Engineer: The target is a bacterial RidA family protein, with this sequence: MSGIDWPVARLSADLGYPIPDYVPSPNRFLAARKAGNLVFVSSVTPRRSDGSEVSGKILVDVSVDAAKDAAKWCVANSLAALASVVDPTTVVGVVDMLVACNTAQEFGDHSEIADAASLHLEALFGAAGRHTRGAIGCASLVRNVCVVAKIVYEAM

The starting design is a minibinder: MKRKKKKLNKFEKLGVVLAYNVLKIKLAEETDPEKREEIKAKLYELIEIIEQDGSDYPNLDLRID

In silico complex, binder last:
């Protein structure tokens, strides 16, 4: 953390992508599991570095822009969970992502929110960040968070 | 010995891998010679960190054009 603050922190600020900081929690399931070259990462919430989460129904409690930002936090948290299980130097790209949105209304909004996460992954991995995707609406999510993401990576 | 070894933990390695990939993508897209040199300077800083870490980074192309 301390020894790389200036170049990595500067770049993180320039890109608008927080450096992930994984906070382990007790769960009855794995953060991630490698099967061959595929790494399945459990769904993640939009937990921020301070421990807060973006909660509420999109368009009711949470704006679309806030939900897009939350989706980018889900990407960050997914990458941190990935790094807790595999050496990040082995990661080559993204295979698949499911984004589940807590919306009062499905019309048009969940796809835009998922796009924010997809574009963020592409910015981080280039062509290797392109992935298959599902984007769905849900009646509810854990702790009323506005969005979760489930991502499968490739690692060699 | 001009350079100190400094091992990175997994999360620091994650940050280096991501930053390097993003900068390589930006360099490939940038045409302004002055902006290209700014990106290259950042890439060389990351290469120094990678060298001080000493781990293998097999999925990074460390050549800078």
């Amino acid at each position: 953390m301390s020894g790389i603050d200036w170049p990595v922190a500067r770049l993180s600020a320039d890109l608008g992508y927080p450096i992930p900081d994984y906070v382990p929690s007790p769960n009855r399931f794995l953060a991630a599991r490698k099967a061959g070259n595929l790494v399945f990462v459990s769904s993640v919430t939009p937990r921020r570095s301070d421990g807060s989460e973006v909660s509420g129904k999109i368009l009711v409690d949470v704006s679309v822009d806030a939900a897009k930002d939350a989706a980018k936090w889900c990407v960050a948290n997914s990458l941190a969970a990935l790094a807790s299980v595999v050496d990040p130097t082995t990661v080559v790209g993204v295979v698949d992502m499911l984004v589940a949105c807590n919306t009062a209304q499905e019309f048009g909004d969940h796809s835009e929110i998922a796009d924010a996460a997809s574009l963020h992954l592409e910015a981080l991995f280039g062509a290797a960040g392109r992935h298959t995707r599902g984007a769905i609406g849900c009646a509810s999510l854990v702790r009323n968070v506005c969005v979760v993401a489930k991502i499968v990576y490739e690692a060699m | 010995m001009k350079r100190k070894k400094k091992k990175l933990n997994k999360f620091e390695k994650l940050g280096v891998v991501l930053a390097y990939n993003v900068l390589k993508i930006k360099l490939a897209e940038e045409t302004d010679p002055e902006k290209r040199e700014e990106i290259k300077a950042k890439l060389y800083e990351l290469i120094e960190i990678i060298e001080q870490d000493g781990s293998d980074y097999p999925n990074l192309d460390l050549r800078i054009d």

Analyst: All structures and effects here are computational, so each verdict comes from a model's prediction and not from an assay.

Engineer: How do the binder replacements Leu14→Met and Asp56→Phe change binding?

Analyst: They sharply erode predicted binding. Leu14, in the binder's first helix, packs against target Pro20, Leu79, Ala83 and Pro88, while loop residue Asp56 only grazes target Thr89. The variant has no reliable pose. Flexible methionine may fill that hydrophobic patch less snugly, though the new phenylalanine could also be responsible.

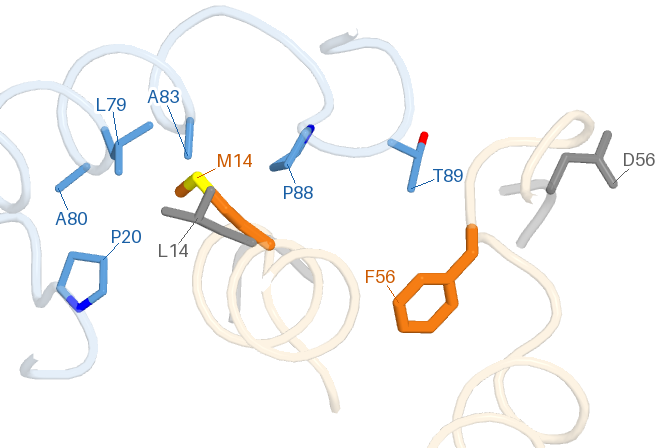
Leu14→Met and Asp56→Phe on the earlier pose near target Leu79, Pro88 and Thr89, with old side chains gray, new ones orange and target residues blue. The close-ups each come from a single predicted structure, whose polar contacts are dashed; some don't hold up in repeat predictions, and the text doesn't count them.

Engineer: Judge the Lys13→His, Ile25→Met variant: does binding drop?

Analyst: Yes, it is predicted to drop steeply. In the first helix, Lys13 forms a salt bridge with target Asp87 and leans on Pro88, and Ile25 rests against target Gly126. The model cannot place the variant with confidence. Histidine, shorter and mostly uncharged, would probably give up the salt bridge.

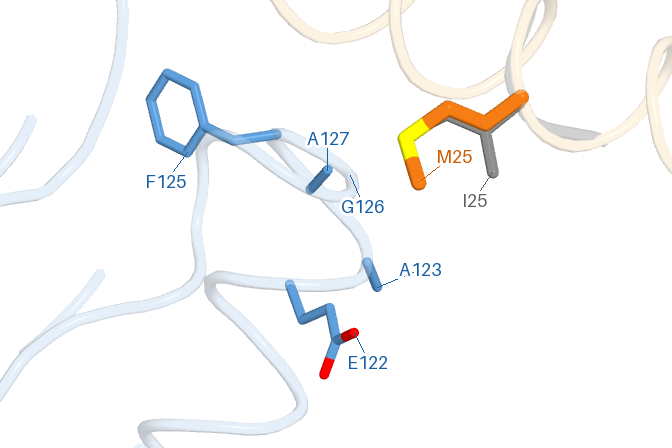
Ile25→Met on the earlier pose, near target Ala123, Phe125 and Gly126.

Engineer: In what direction, if any, would Val22→Asp with Glu45→Tyr move binding?

Analyst: Downward, in the prediction. Binder Val22 sits against target Leu15 and Leu124, and Glu45, in the second helix, meets target Trp6. The variant's placement is uncertain. Burying aspartate's charge between leucines is a plausible cost, although the tyrosine's share is unknown.

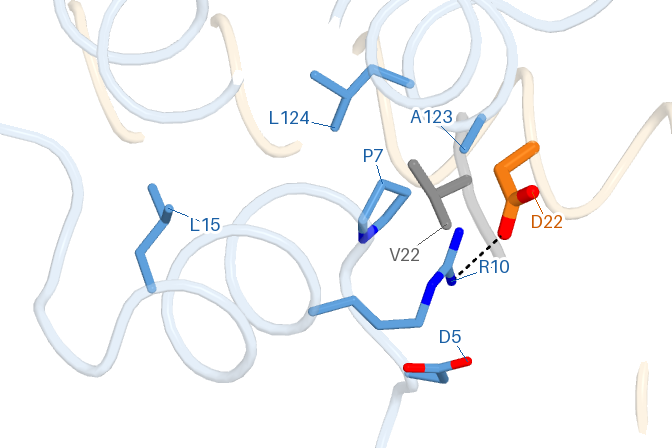
Val22→Asp near target Leu15, Ala123 and Leu124.

Engineer: Are Lys10→Asp and Lys13→Pro harmful or helpful to the complex?

Analyst: Very harmful, as modelled, with no dependable pose left. Binder Lys10 lies along target Ala83 and Pro88, and aspartate lacks its long hydrocarbon stem. Proline cannot replace Lys13's salt bridge to target Asp87 and may also distort the helix.

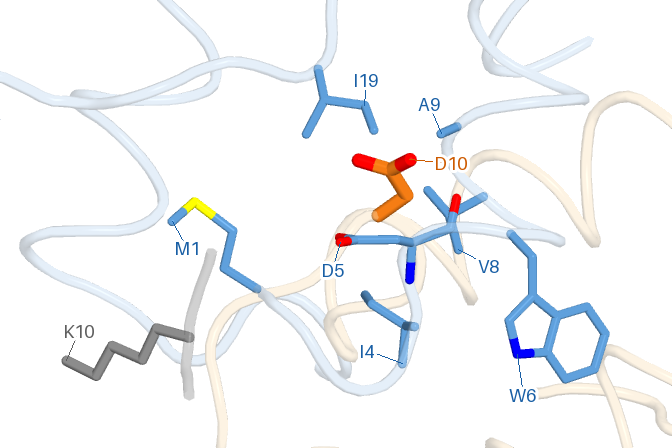
Lys10→Asp on the earlier pose, with target Ile4, Trp6 and Ile19.

Engineer: Is the effect of Leu18→Tyr and Ala19→Asp on affinity positive, negative or null?

Analyst: The computed effect is strongly negative. Midway along the first helix, Leu18 nestles against target Leu124 and Phe125, and Ala19 brushes target Leu11. No clear binding mode emerges. A bulky polar ring and a negative charge both seem ill suited to this greasy surface.

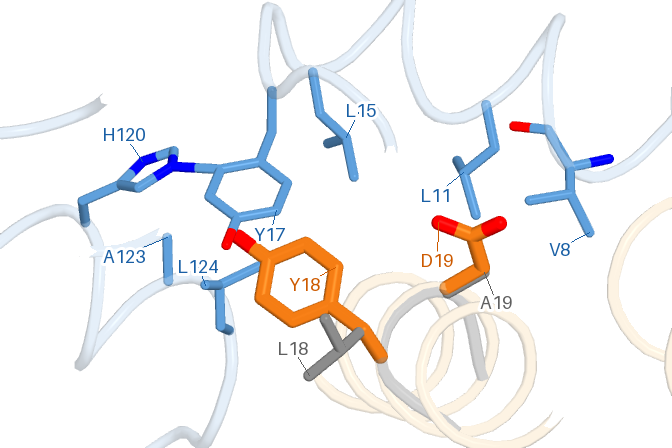
Leu18→Tyr and Ala19→Asp on the earlier pose, near target Leu11, Leu15 and Leu124.

Engineer: What do Val16→Met and Leu18→Val do to binding?

Analyst: They weaken predicted binding and leave the pose in doubt. Binder Val16 has only a glancing contact with target Val8, and valine at 18 may fall short of target Leu124 and Phe125. Both larger and smaller residues at 18 accompany losses, suggesting that leucine fits well, though neither is tested alone.

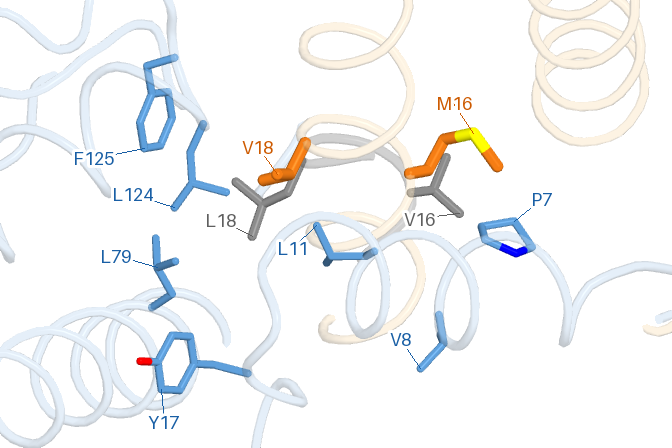
Leu18→Val and Val16→Met near target Val8, Leu124 and Phe125.

Engineer: Does binding drop with Glu12→Tyr and Leu46→Ser?

Analyst: Yes, the model expects a large drop and finds no convincing pose. Binder Glu12 lies against target Ile4, while Leu46 in the second helix hardly reaches target Val8. Such modest contacts explain little, though serine might loosen the packing between the binder's helices.

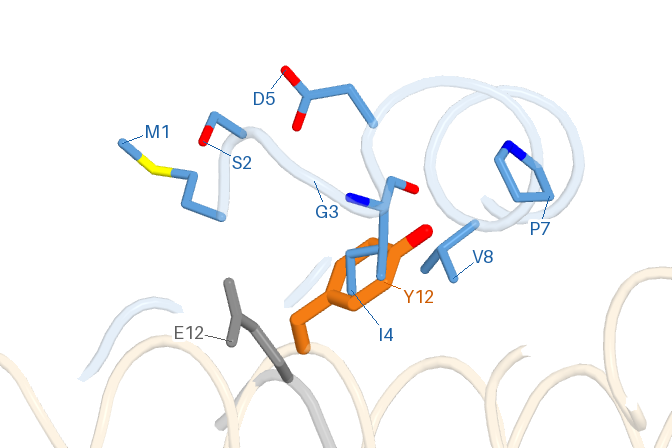
Glu12→Tyr on the earlier pose, near target Ile4, Asp5 and Val8.

Engineer: Which way would Val22→Thr with Leu46→Phe move binding?

Analyst: Downward, by prediction, with the arrangement unresolved. Threonine has valine's shape but would bring a hydroxyl up to target Leu15 and Leu124, so polarity may be the cost, as with aspartate. Phenylalanine could also crowd the binder's second helix near target Val8.

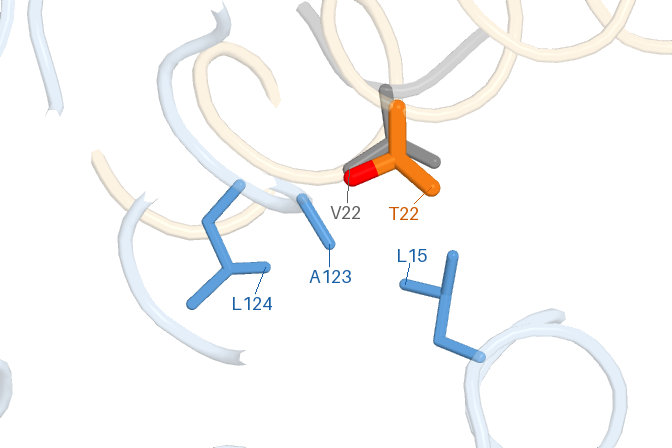
Val22→Thr near target Leu15, Ala123 and Leu124.

Engineer: Do Glu12→Tyr and Val22→Leu harm or help the complex?

Analyst: They are predicted to harm it badly, and the binder has no settled position. Leucine keeps the residue facing target Leu15 and Leu124 hydrophobic, so polarity cannot explain every loss involving position 22. Size may matter too, or the fault may lie with tyrosine beside target Ile4.

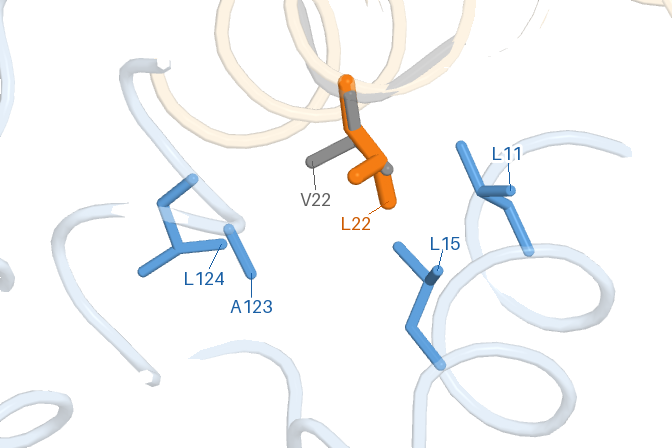
Val22→Leu on the earlier pose, near target Leu11, Leu15 and Leu124.

Engineer: What is the effect of Glu12→Leu and Pro58→Ala on affinity?

Analyst: Negative, as computed, without a trustworthy pose. Leucine might seem a natural partner for target Ile4, and binder Pro58 only skims target Thr89, so the contacts offer no explanation. Losing proline could make the binder's loop floppier.

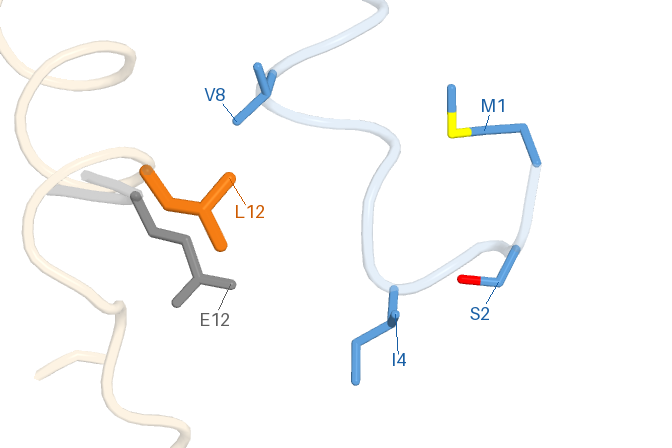
Glu12→Leu near target Met1, Ile4 and Val8.

Engineer: How do Lys10→Ile and Ile49→Met change binding?

Analyst: They erode predicted binding. Binder Lys10 covers target Ala83 and Pro88, and Ile49 in the second helix presses on target Pro7. Where the variant sits is unclear. Isoleucine, like aspartate earlier, may lack lysine's reach, while methionine may hold the proline less firmly.

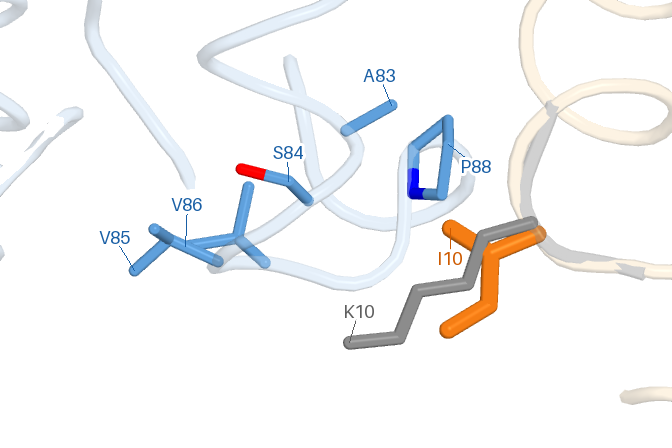
Lys10→Ile on the earlier pose, near target Ala83, Val86 and Pro88.

Engineer: Judge the Ile25→Arg, Asn59→Leu variant: does binding drop?

Analyst: No, predicted binding climbs, making this the best design so far, and both replacements carry forward. Where Ile25 meets only target Gly126, arginine also packs against Phe125 and hydrogen-bonds to the backbone of Ala123 and Leu124. These lie at the end of a target helix, where free carbonyls typically welcome a positive side chain.

In the binder's loop, Asn59 hydrogen-bonds to the backbone of target Thr89 and Thr90 and touches Val92. Leucine trades those bonds for packing against target Thr90, Val92 and Met156. Either replacement, or both, could supply the gain.

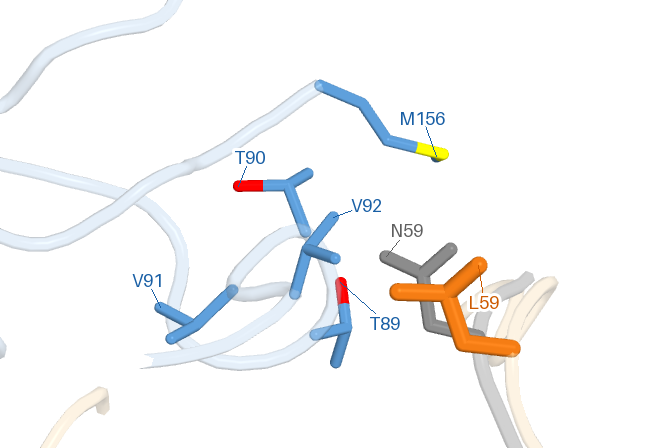
Asn59→Leu near target Thr90, Val92 and Met156.

Engineer: In what direction would Arg25→Ile with Glu45→Asn move binding from there?

Analyst: Far downward, in the model, and the pose becomes unreliable. Isoleucine cannot make arginine's hydrogen bonds to target Ala123 and Leu124, whereas binder Glu45 now only grazes target Trp6 and Arg10. That points toward arginine mattering, without isolating it.

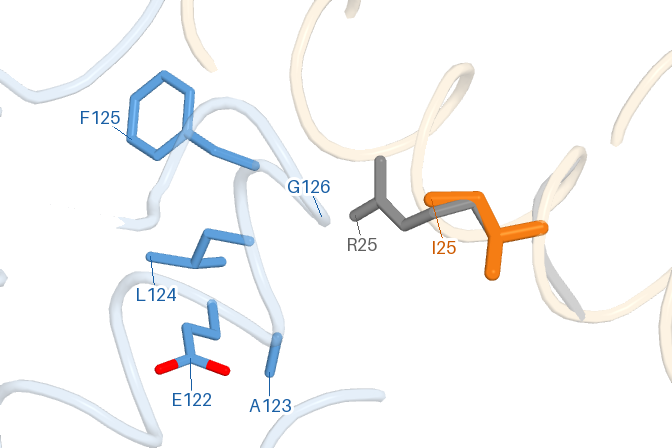
Arg25→Ile on the earlier pose, near target Ala123, Leu124 and Gly126.

Engineer: Are Glu12→Tyr and Ala19→Gln harmful or helpful?

Analyst: Severely harmful, by prediction, with no credible placement. Neither binder residue touches the target consistently in the best design so far, so lost contacts do not account for it. Every variant with Tyr12 suffers a large loss, which casts suspicion on it, though it always has a companion replacement.

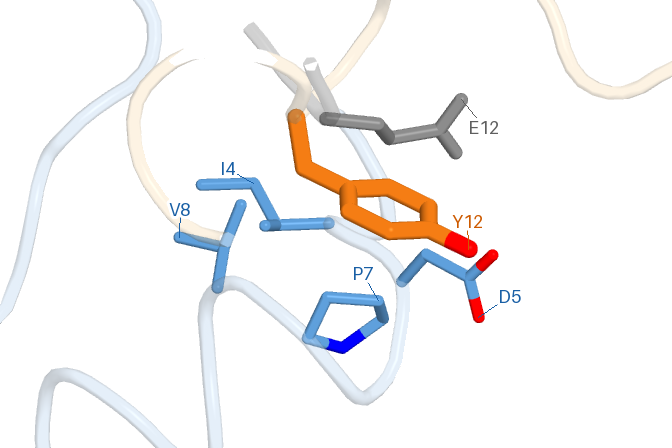
Glu12→Tyr on the earlier pose, near target Ile4, Pro7 and Val8.

Engineer: Is the effect of Leu14→Trp and Lys26→Asn positive, negative or null?

Analyst: Strongly negative for predicted affinity, and the complex is poorly defined. Binder Leu14 fits against target Leu79 and Pro88, while Lys26 just brushes target Asp14. Tryptophan may be too bulky. Together with the methionine variant, this suggests that shape matters at 14 as well as hydrophobicity.

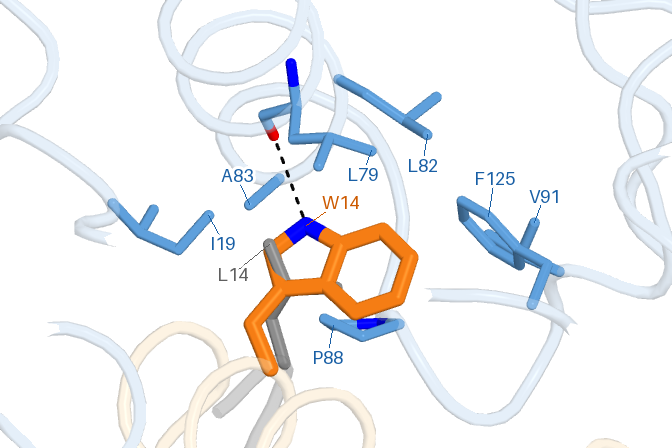
Leu14→Trp near target Leu79, Ala83 and Pro88.

Engineer: What do Lys13→Leu and Leu59→Ala do to binding?

Analyst: They greatly erode modelled binding, leaving no firm pose. Binder Lys13 now only skirts target Asp87, Pro88 and Thr89, although leucine would remove its charge. Alanine is probably too small to preserve Leu59's packing against target Thr90, Val92 and Met156.

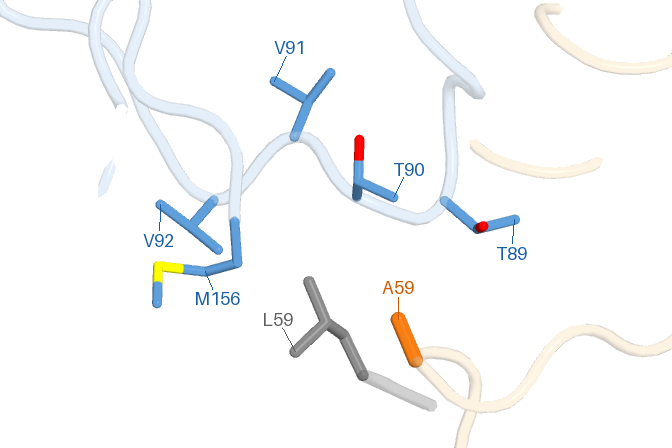
Leu59→Ala near target Thr90, Val92 and Met156.

Engineer: Does binding drop with Gly15→Gln and Val17→Ile?

Analyst: No, it is predicted to rise, and this becomes the best design so far, with both replacements kept. Binder Gly15 scarcely meets target Pro7, Val8 and Leu11. Glutamine packs against target Val8 and Ile19 and hydrogen-bonds to the backbone of Pro20, and it may steady the helix too. Binder Val17 rests on target Thr89, whereas isoleucine rests on Pro88.

The pose also shifts. Binder Lys6 gains target Gly3, and Lys10 gains Val86 and Asp87. Meanwhile binder Leu18 loses target Phe125, and both Val22's packing and Arg25's hydrogen bond with target Leu124 disappear. The gain cannot be assigned to any one change.

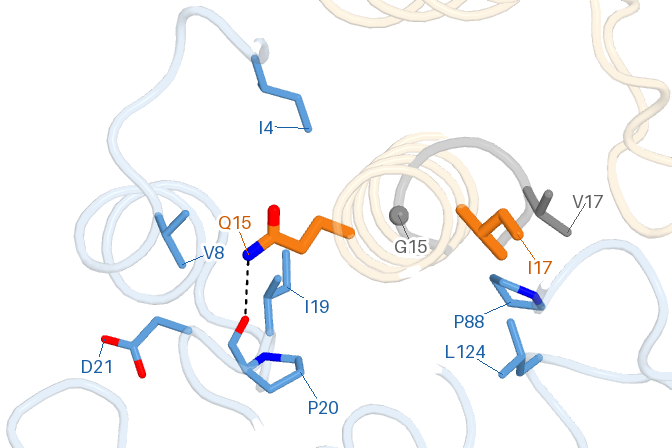
Gly15→Gln and Val17→Ile near target Val8, Ile19, Pro20 and Pro88.

Engineer: Which way would Ala19→Glu with Asp56→Asn move binding?

Analyst: Downward, as predicted. Binder Ala19 lightly touches target Leu15 and Ile19, while glutamate packs against target Leu11. Position 56 still just grazes target Thr89. The binder moves: its Phe11 exchanges target Pro20 and Val23 for Ala83, its Leu14 loses Ala80, and its Glu12 and Ile17 pick up Trp6 and Thr89, respectively. Aspartate, glutamine and glutamate at 19 all accompany losses, so a larger polar residue may suit these hydrophobic surroundings poorly.

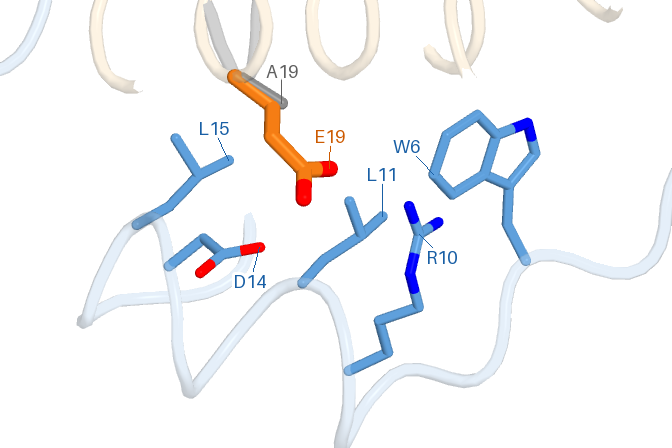
Ala19→Glu with the old binder laid onto the new pose, near target Arg10, Leu11 and Leu15.

Engineer: Are Phe11→Val and Glu29→Lys harmful or helpful to the complex?

Analyst: Helpful, according to the prediction, and both are kept in the new best design so far. Binder Phe11 spreads over target Pro20, Asp21, Tyr22, Val23 and Ala80, while valine packs only against target Ile19. Position 29 makes no steady contact with either side chain.

The pose shifts again. Binder Leu14 gains target Ile19, and Gln15 gains Leu11 and a hydrogen bond to Ile19's backbone, while binder Lys6 loses target Gly3 and Lys10 loses Val86 and Asp87. Removing the ring may let the helix seat better, but the charge reversal could also contribute.

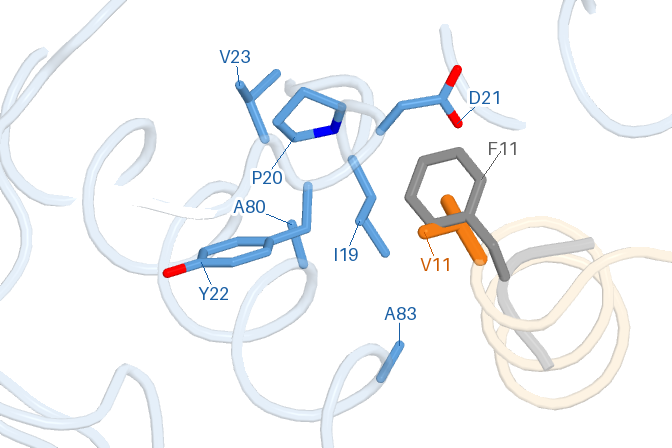
Phe11→Val near target Ile19, Pro20, Tyr22 and Ala80.

Engineer: Which design is best overall?

Analyst: That last variant, which carries Phe11→Val, Gly15→Gln, Val17→Ile, Ile25→Arg, Glu29→Lys and Asn59→Leu. It is predicted to bind far better than the starting design, with a confidently modelled interface. Its sequence is: MKRKKKKLNKVEKLQVILAYNVLKRKLAKETDPEKREEIKAKLYELIEIIEQDGSDYPLLDLRID

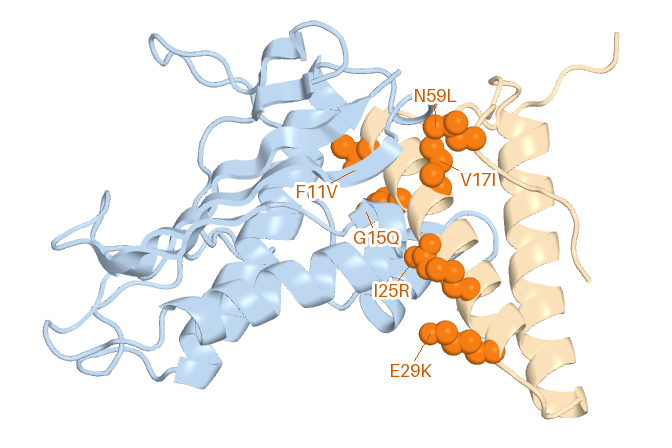
The final complex, with the target pale blue, the binder pale orange and side chains that differ from the start as orange spheres.

Engineer: What does this target want from a binder?

Analyst: The predictions favor a helix with a face of medium-sized aliphatic residues. Binder Leu14 sits against target Ile19, Leu79 and Pro88, with Val11 also on Ile19 and Ile17 on Pro88 and Thr89. Binder Leu18 covers target Leu124 and Phe125, and Val22 adjoins Leu124. The long lysines at 10 and 13 lie along target Pro88.

They also favor long polar side chains that both pack and reach the target's backbone: Gln15 at target Ile19, and Arg25 at target Ala123 and Leu124. Hydrophobic support comes from binder Val16 and Ile49 on target Pro7, Leu46 on Trp6, Tyr57 on Thr89, and Leu59 on Val92 and Met156.

Because replacements come in pairs, the warnings are tentative. The predictions argue against bulky aromatics at binder positions 12, 14 and 18, polar or charged residues at 19 and 22, replacing Lys10 or Lys13, and shortening Arg25 or Leu59.